Designing a minibinder against a Gracilimonas response regulator

The binder covered a surface made of one helix of this Gracilimonas response regulator, the start of another, and the loops beside them. Hydrophobic side chains ran through the middle, with charged ones around the rim. The starting design was a 66-residue minibinder that laid two helices across this patch.

Target sequence: MMSSKPVILYIDDEHINLFLFGRLMDKYFEVLTASSGPEGLRKLDEHPEIKVVITDLRMPKMDGLEFVEKAKSKFNDRPYLILSGFEKSDEVKEAIDEGLVQEYIQKPYSSEVVANRILESIPS

Starting binder: SLERRLERILEALQVRISAVLERIREARAEGDEEEEAKAAAERRRLIRILFYLVYIYDRVRAANSQ

Backbone model:
Amino acid sequence: MMSSKPVILYIDDEHINLFLFGRLMDKYFEVLTASSGPEGLRKLDEHPEIKVVITDLRMPKMDGLEFVEKAKSKFNDRPYLILSGFEKSDEVKEAIDEGLVQEYIQKPYSSEVVANRILESIPS
Amino acid sequence: SLERRLERILEALQVRISAVLERIREARAEGDEEEEAKAAAERRRLIRILFYLVYIYDRVRAANSQ
Repeated sequence: MMSSKPVILYIDDEHINLFLFGRLMDKYFEVLTASSGPEGLRKLDEHPEIKVVITDLRMPKMDGLEFVEKAKSKFNDRPYLILSGFEKSDEVKEAIDEGLVQEYIQKPYSSEVVANRILESIPS
Repeated sequence: SLERRLERILEALQVRISAVLERIREARAEGDEEEEAKAAAERRRLIRILFYLVYIYDRVRAANSQ
């Protein structure tokens, strides 16, 4: 029987961040990872079961906001969250106000806090 | 609990590894080879510690699930 844990996707260009996020979150979620925006888009194509998408903001070539714009244009039935070590920019504030990004989580957070925020983002 | 203490340590270590990565990027952009090498060595050390702590964390989690 497949796990009943919600499936989530985390995108971050730092492989050590992908590794640690997976290890800290796997008791709450089935965690898929991608190391770039384009890889994240491919994962969304391949895995319709993904319930929540979490992306780092600053990534080479395709940053987190550009990723969310592209992903949401095709996969608009699930929430997109940003997890970033930087303060929320005006551009990010606008994205939240417009509903493009459901939530912005500033690092550092404890893994329990992040997991609860992700769980709360899943539509009932 | 030991599991939760390890999680706090891993989370703090992640922040520190990310900060050192930013030092590497800044040193590289400025052409400061000495600082780049010093920060890179620190990052490698911290990553080794992180992998070791994750190994311990996995064993602690397995023990707690029994």

Everything said here about structure and binding comes from computational prediction, with nothing measured. Each variant was made from the current lead, initially the starting design, and compared with it. Mutations always refer to the binder.

The first variant, V60T, changed a valine on the second helix that had no consistent contact with the target. Predicted binding was essentially unchanged. The threonine made no lasting contact either, and although binder R8 lost its salt bridge to target E112, the starting design remained the lead.

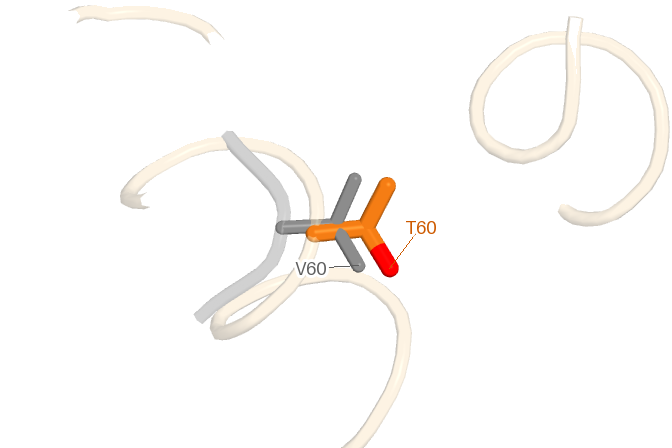
V60T, with the old side chain gray and the new one orange; target residues, blue in these close-ups, are too distant to appear here. In every panel, a dashed line is a polar contact in that particular model; the text goes by what most predictions agree on, which may be fewer bonds.

V54M replaced a valine that rested against target F19 and R23. The modelled interaction got weaker, and the mutation was dropped. Methionine kept R23 but lost F19, suggesting that in these surroundings the longer side chain did not settle against the aromatic ring.

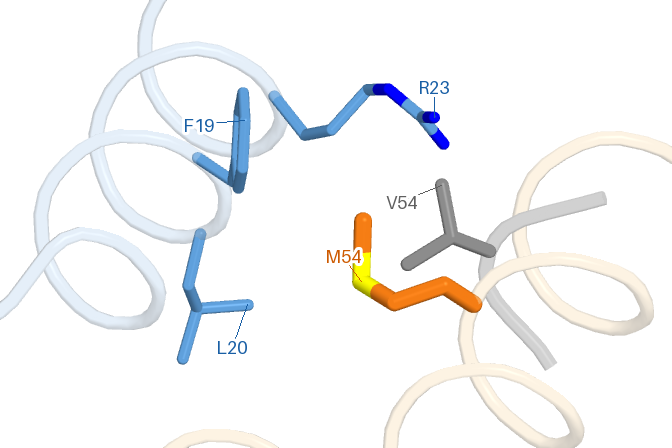
V54M with target F19, L20 and R23.

E7R reversed the charge of a glutamate that touched target L24, paired with K27 and lay near E112. Predicted binding was weaker. The arginine kept L24 and paired with E112, but now sat near the positive K27, while binder R8 lost E112 and binder Y57 lost L24. Repulsion and disturbed neighbors may have outweighed the new salt bridge, and E7 stayed.

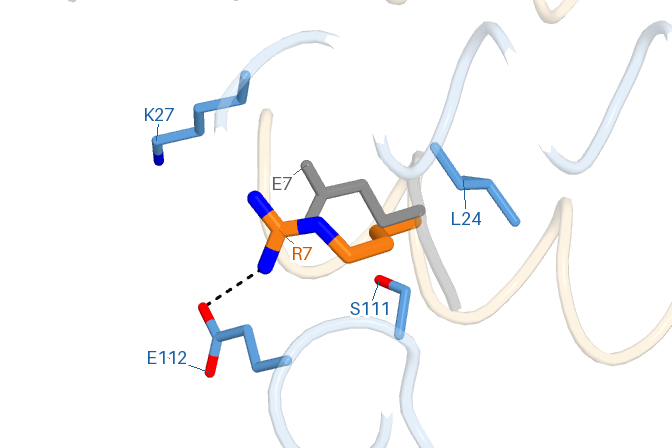
E7R with target L24, K27, S111 and E112.

R4K exchanged an arginine that formed a salt bridge with target E112. This made no real difference to predicted binding, so the lead stood. Lysine formed the same bridge, as expected when the charge is preserved.

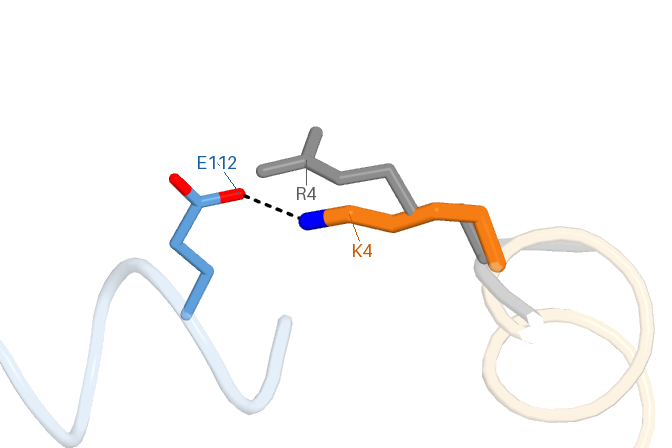
R4K with target E112.

Next came L10V/I17Q/R25H/R43V. L10 had lain against target L20 and R25 had paired with D13, while I17 grazed I16 and R43 grazed E14 and I16. Predicted binding was far weaker, and the variant was discarded. The binder could not be placed reliably, leaving no new contacts to interpret. Shrinking a hydrophobic side chain while removing two positive charges near an acidic loop could have been responsible.

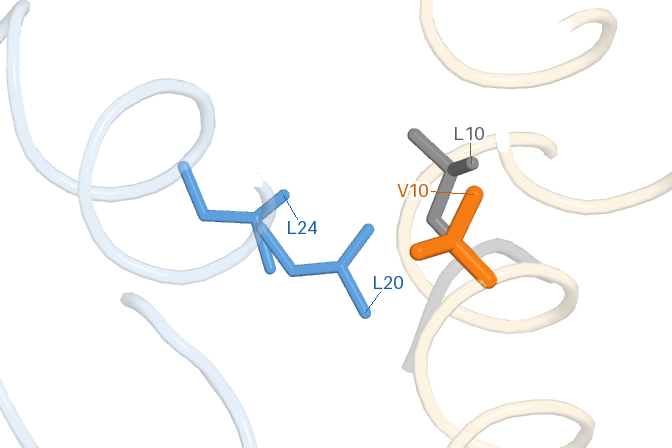
L10V with target L20 and L24.

In E11I/L21R/L50F, the original E11 touched target S110 and hydrogen-bonded to S111 near E112, L21 touched E14, and L50 touched I16 and F19. The modelled interaction held about level, and the lead was retained. Isoleucine reached target L24, P108 and Y109, arginine paired with D13 and E14, and phenylalanine met I16 and L20. Binder E7 gained a hydrogen bond to target S111, but both it and R8 lost salt bridges, so gains and losses may have cancelled.

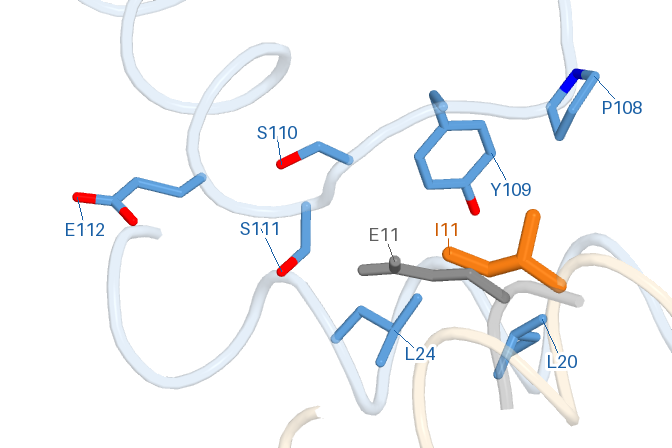
E11I with target L20, L24 and P108 through E112.

E7L/E11T/Q14H altered three polar residues on the first helix. E7 had contacted target L24 and K27, E11 had contacted S110 and S111, and Q14 had hydrogen-bonded to N17 while touching L20. The modelled interaction became much weaker, with no dependable binding arrangement, and the set was rejected. Perhaps too many polar contacts changed at once, though no single mutation could be blamed.

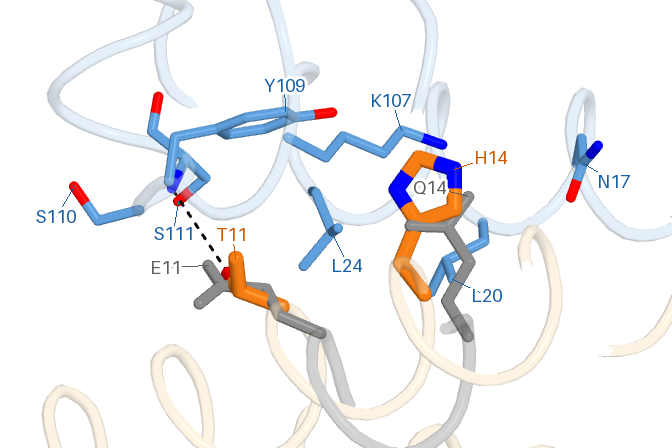
E11T and Q14H with target N17, L20, L24, K107 and Y109 through S111.

R43F/V54W/Y57L changed the second helix, where R43 brushed target E14 and I16, V54 met F19 and R23, and Y57 met L24. Predicted binding was much weaker, and none of these was kept. The binder's position was too uncertain to read contacts from. Tryptophan may have been too bulky for the valine's place, but its effect could not be separated from the others.

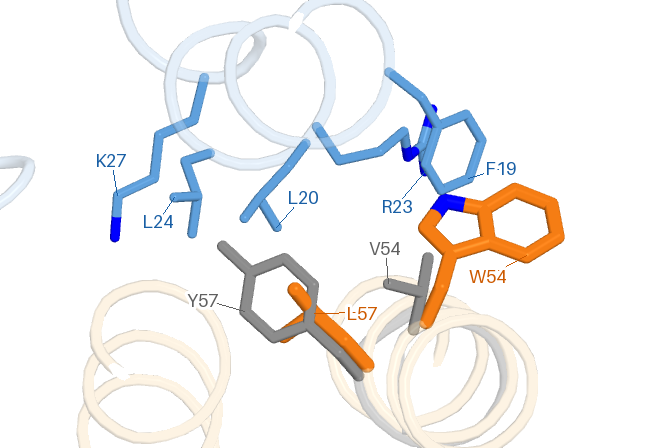
V54W and Y57L with target F19, L20, R23, L24 and K27.

Q14E put a charge on the glutamine that hydrogen-bonded to target N17 and touched L20. Predicted binding stayed about the same, as did the lead. The glutamate still touched both residues and added a salt bridge to target K107, but the hydrogen bond disappeared and binder I47 lost target I16. It looked like an even trade.

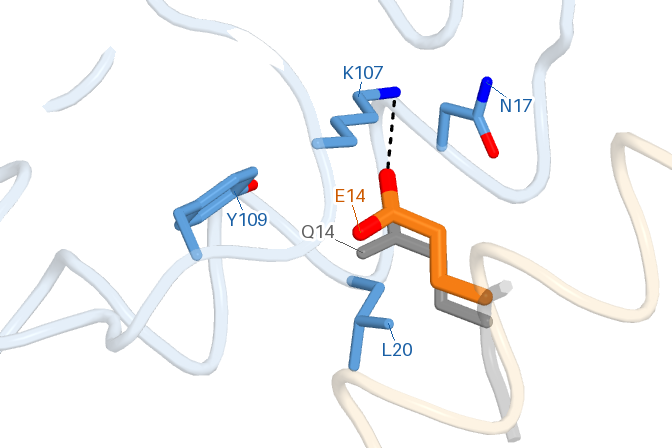
Q14E with target N17, L20, K107 and Y109.

R4Y removed the positive charge that paired with target E112. The modelled interaction hardly changed, and the mutation was not adopted. Tyrosine found no stable partner, and binder R8 also let go of E112, implying that these peripheral salt bridges contributed little.

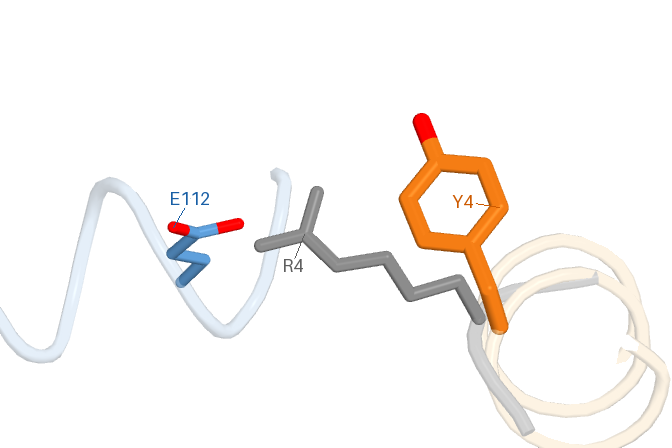
R4Y with target E112.

E22R/L50F/V54M combined a mutation at E22, which had no regular partner, with mutations at L50, against target I16 and F19, and V54, against F19 and R23. Predicted binding was stronger, and this variant became the current lead. R22 reached target F86, F50 covered I16, F19 and L20, and M54 held both F19 and R23. Binder E11 gave up a hydrogen bond to target S111 while E7 gained one, and binder V15 reached K107. Fuller coverage of the hydrophobic patch probably helped. Since V54M alone had weakened predicted binding, its effect apparently depended on the accompanying mutations.

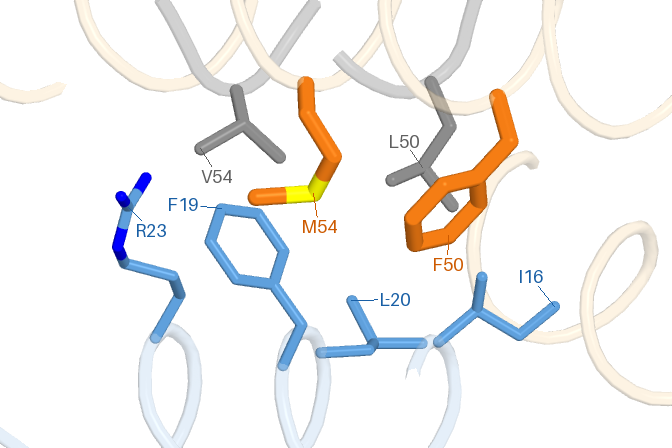
L50F and V54M with target I16, F19, L20 and R23.

In R4K/A12R/E26R/D58E, R4 and D58 had been paired with target E112 and R23 respectively, while A12 and E26 had no sustained contacts. The modelled interaction got stronger, and all four were carried forward. K4 and E58 preserved the salt bridges, R12 just reached target P108, and R26 made no steady contact. These small differences did not explain the gain.

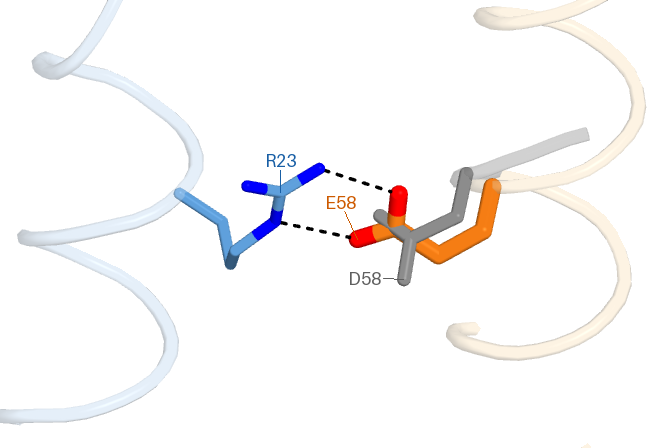
D58E with target R23.

L21A shortened the leucine that lay against target E14. Predicted binding came out weaker, so the leucine stayed. Alanine only skimmed E14, and binder R25 lost its salt bridge to target D13. A longer side chain here probably helped seat this end of the helix against the acidic loop.

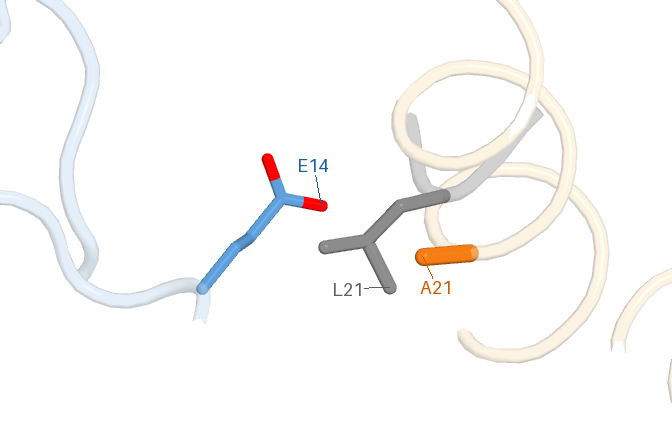
L21A with target E14.

E11V replaced a glutamate that, in the current lead, touched target L24 and Y109. The result was stronger predicted binding, and the variant took over as lead. Valine nestled against target P108 and Y109, while binder E7 added a hydrogen bond to the backbone of target S111 and released K27. A compact nonpolar group likely suited the proline and tyrosine better than a carboxylate, which is costly to shield from water.

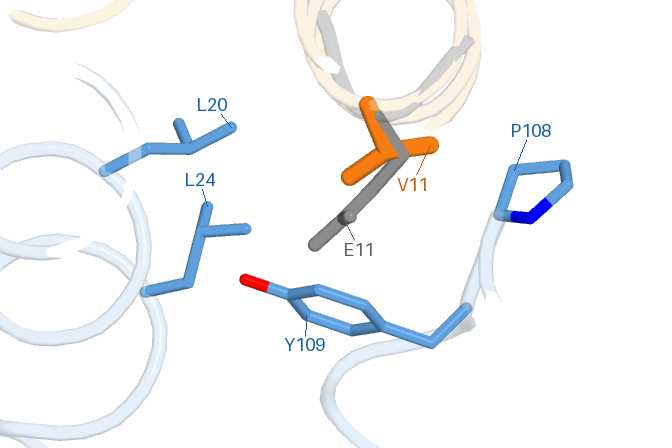
E11V with target L20, L24, P108 and Y109.

E7F/L10N/V11I/R61S changed four contacting residues. E7 had touched target L24 and hydrogen-bonded to S111, L10 met L20, V11 met P108 and Y109, and R61 bound D26 and the backbone of R23. Predicted binding became far weaker, with no trustworthy placement, and the lead stood. Isoleucine at 11 had been accommodated earlier, so the lost hydrogen-bonding groups or the polar asparagine facing target L20 seemed likelier causes.

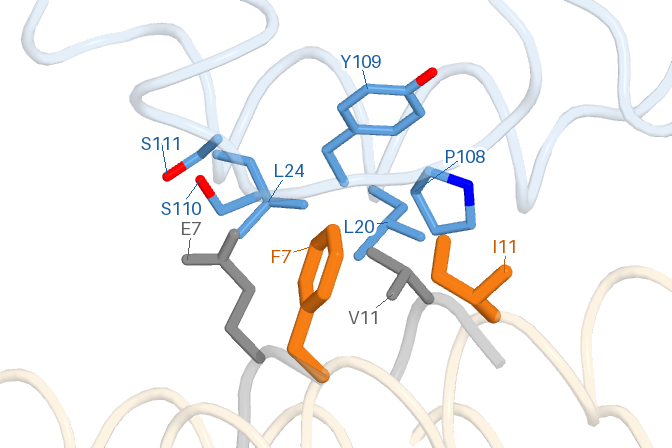
E7F and V11I with target L20, L24 and P108 through S111.

For Q14S/K38R/M54D/E58V, the starting contacts were Q14 with target N17 and L20, M54 with F19, L20 and R23, and E58 with R23; K38 had no settled partner. The modelled interaction was much the same, and the lead did not change. Serine made only glancing contacts, and R38 stayed free. D54 kept target F19 and took over the salt bridge to R23, while V58 lay against that arginine. Swapping the acidic and hydrophobic roles of the two positions may have preserved what R23 needed.

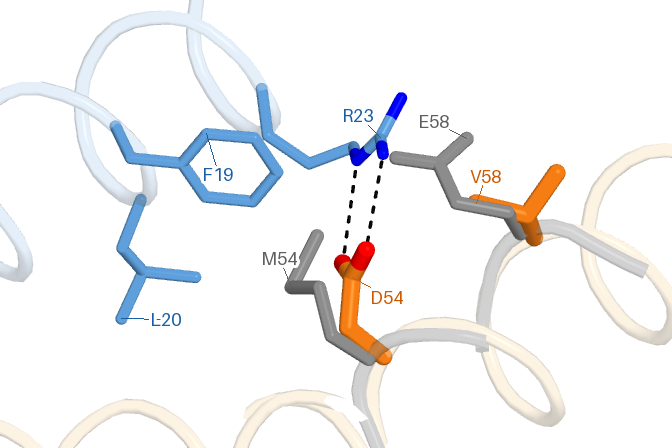
M54D and E58V with target F19, L20 and R23.

K4E/L10V/L21F/F50Y altered K4, paired with target E112; L10, against L20; L21, against E14; and F50, across I16, F19 and L20. The modelled interaction got weaker, and the variant was set aside. The last three positions kept their partners, but binder E4 now faced a like charge at target E112. Binder R43 also lost its salt bridge to target E14, and F51 lost I16. Repulsion and a subtly altered fit could both have contributed.

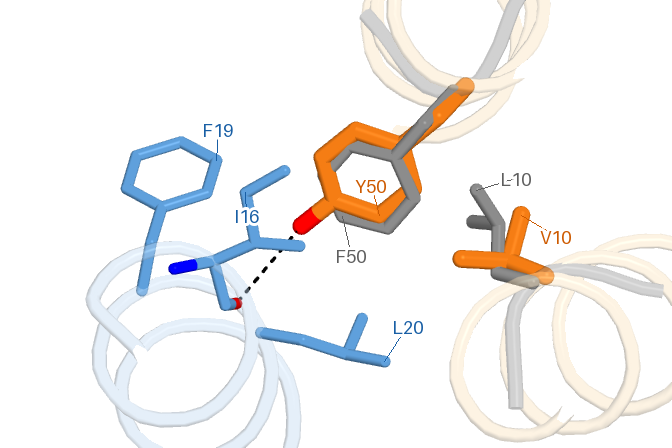
F50Y and L10V with target I16, F19 and L20.

The best design was therefore the lead that emerged with E11V, carrying R4K/E11V/A12R/E22R/E26R/L50F/V54M/D58E in all. Its interface was modelled with confidence, and its predicted binding was far stronger than that of the starting design.

Final binder: SLEKRLERILVRLQVRISAVLRRIRRARAEGDEEEEAKAAAERRRLIRIFFYLMYIYERVRAANSQ

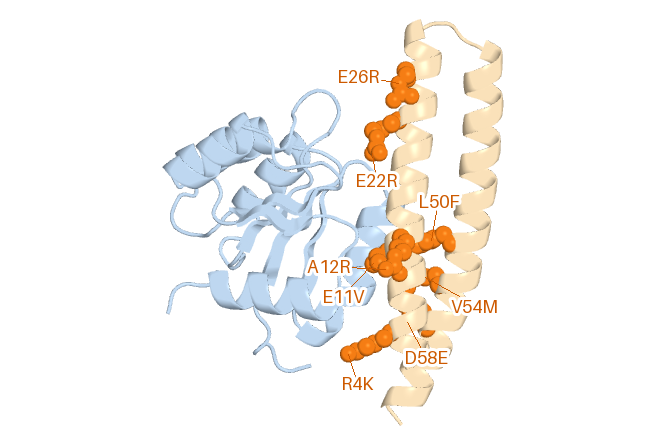
The final complex, with the target pale blue, the binder pale orange and the side chains that differ from the start as orange spheres.

For this target, the predictions favor a hydrophobic center, with binder L10, I47, F50, F51, M54 and Y57 covering target I16, F19, L20 and L24. They also favor compact nonpolar side chains at binder 11 and 15 against the loop around target P108, and more than alanine at 21 beside target E14. Of the gains, only valine at 11 was established by a single mutation.

Around that center, the favored arrangement has binder E7 hydrogen-bonding to target S111, an acid at 58 or possibly 54 for target R23, and arginines at 25, 43 and 61 facing target D13, E14 and D26. Binder 4, 14 and 60 tolerated some substitution. The predictions argue against arginine at 7, methionine at 54 on its own and, less certainly, an acid at 4, tryptophan at 54 or stripping several polar contacts at once.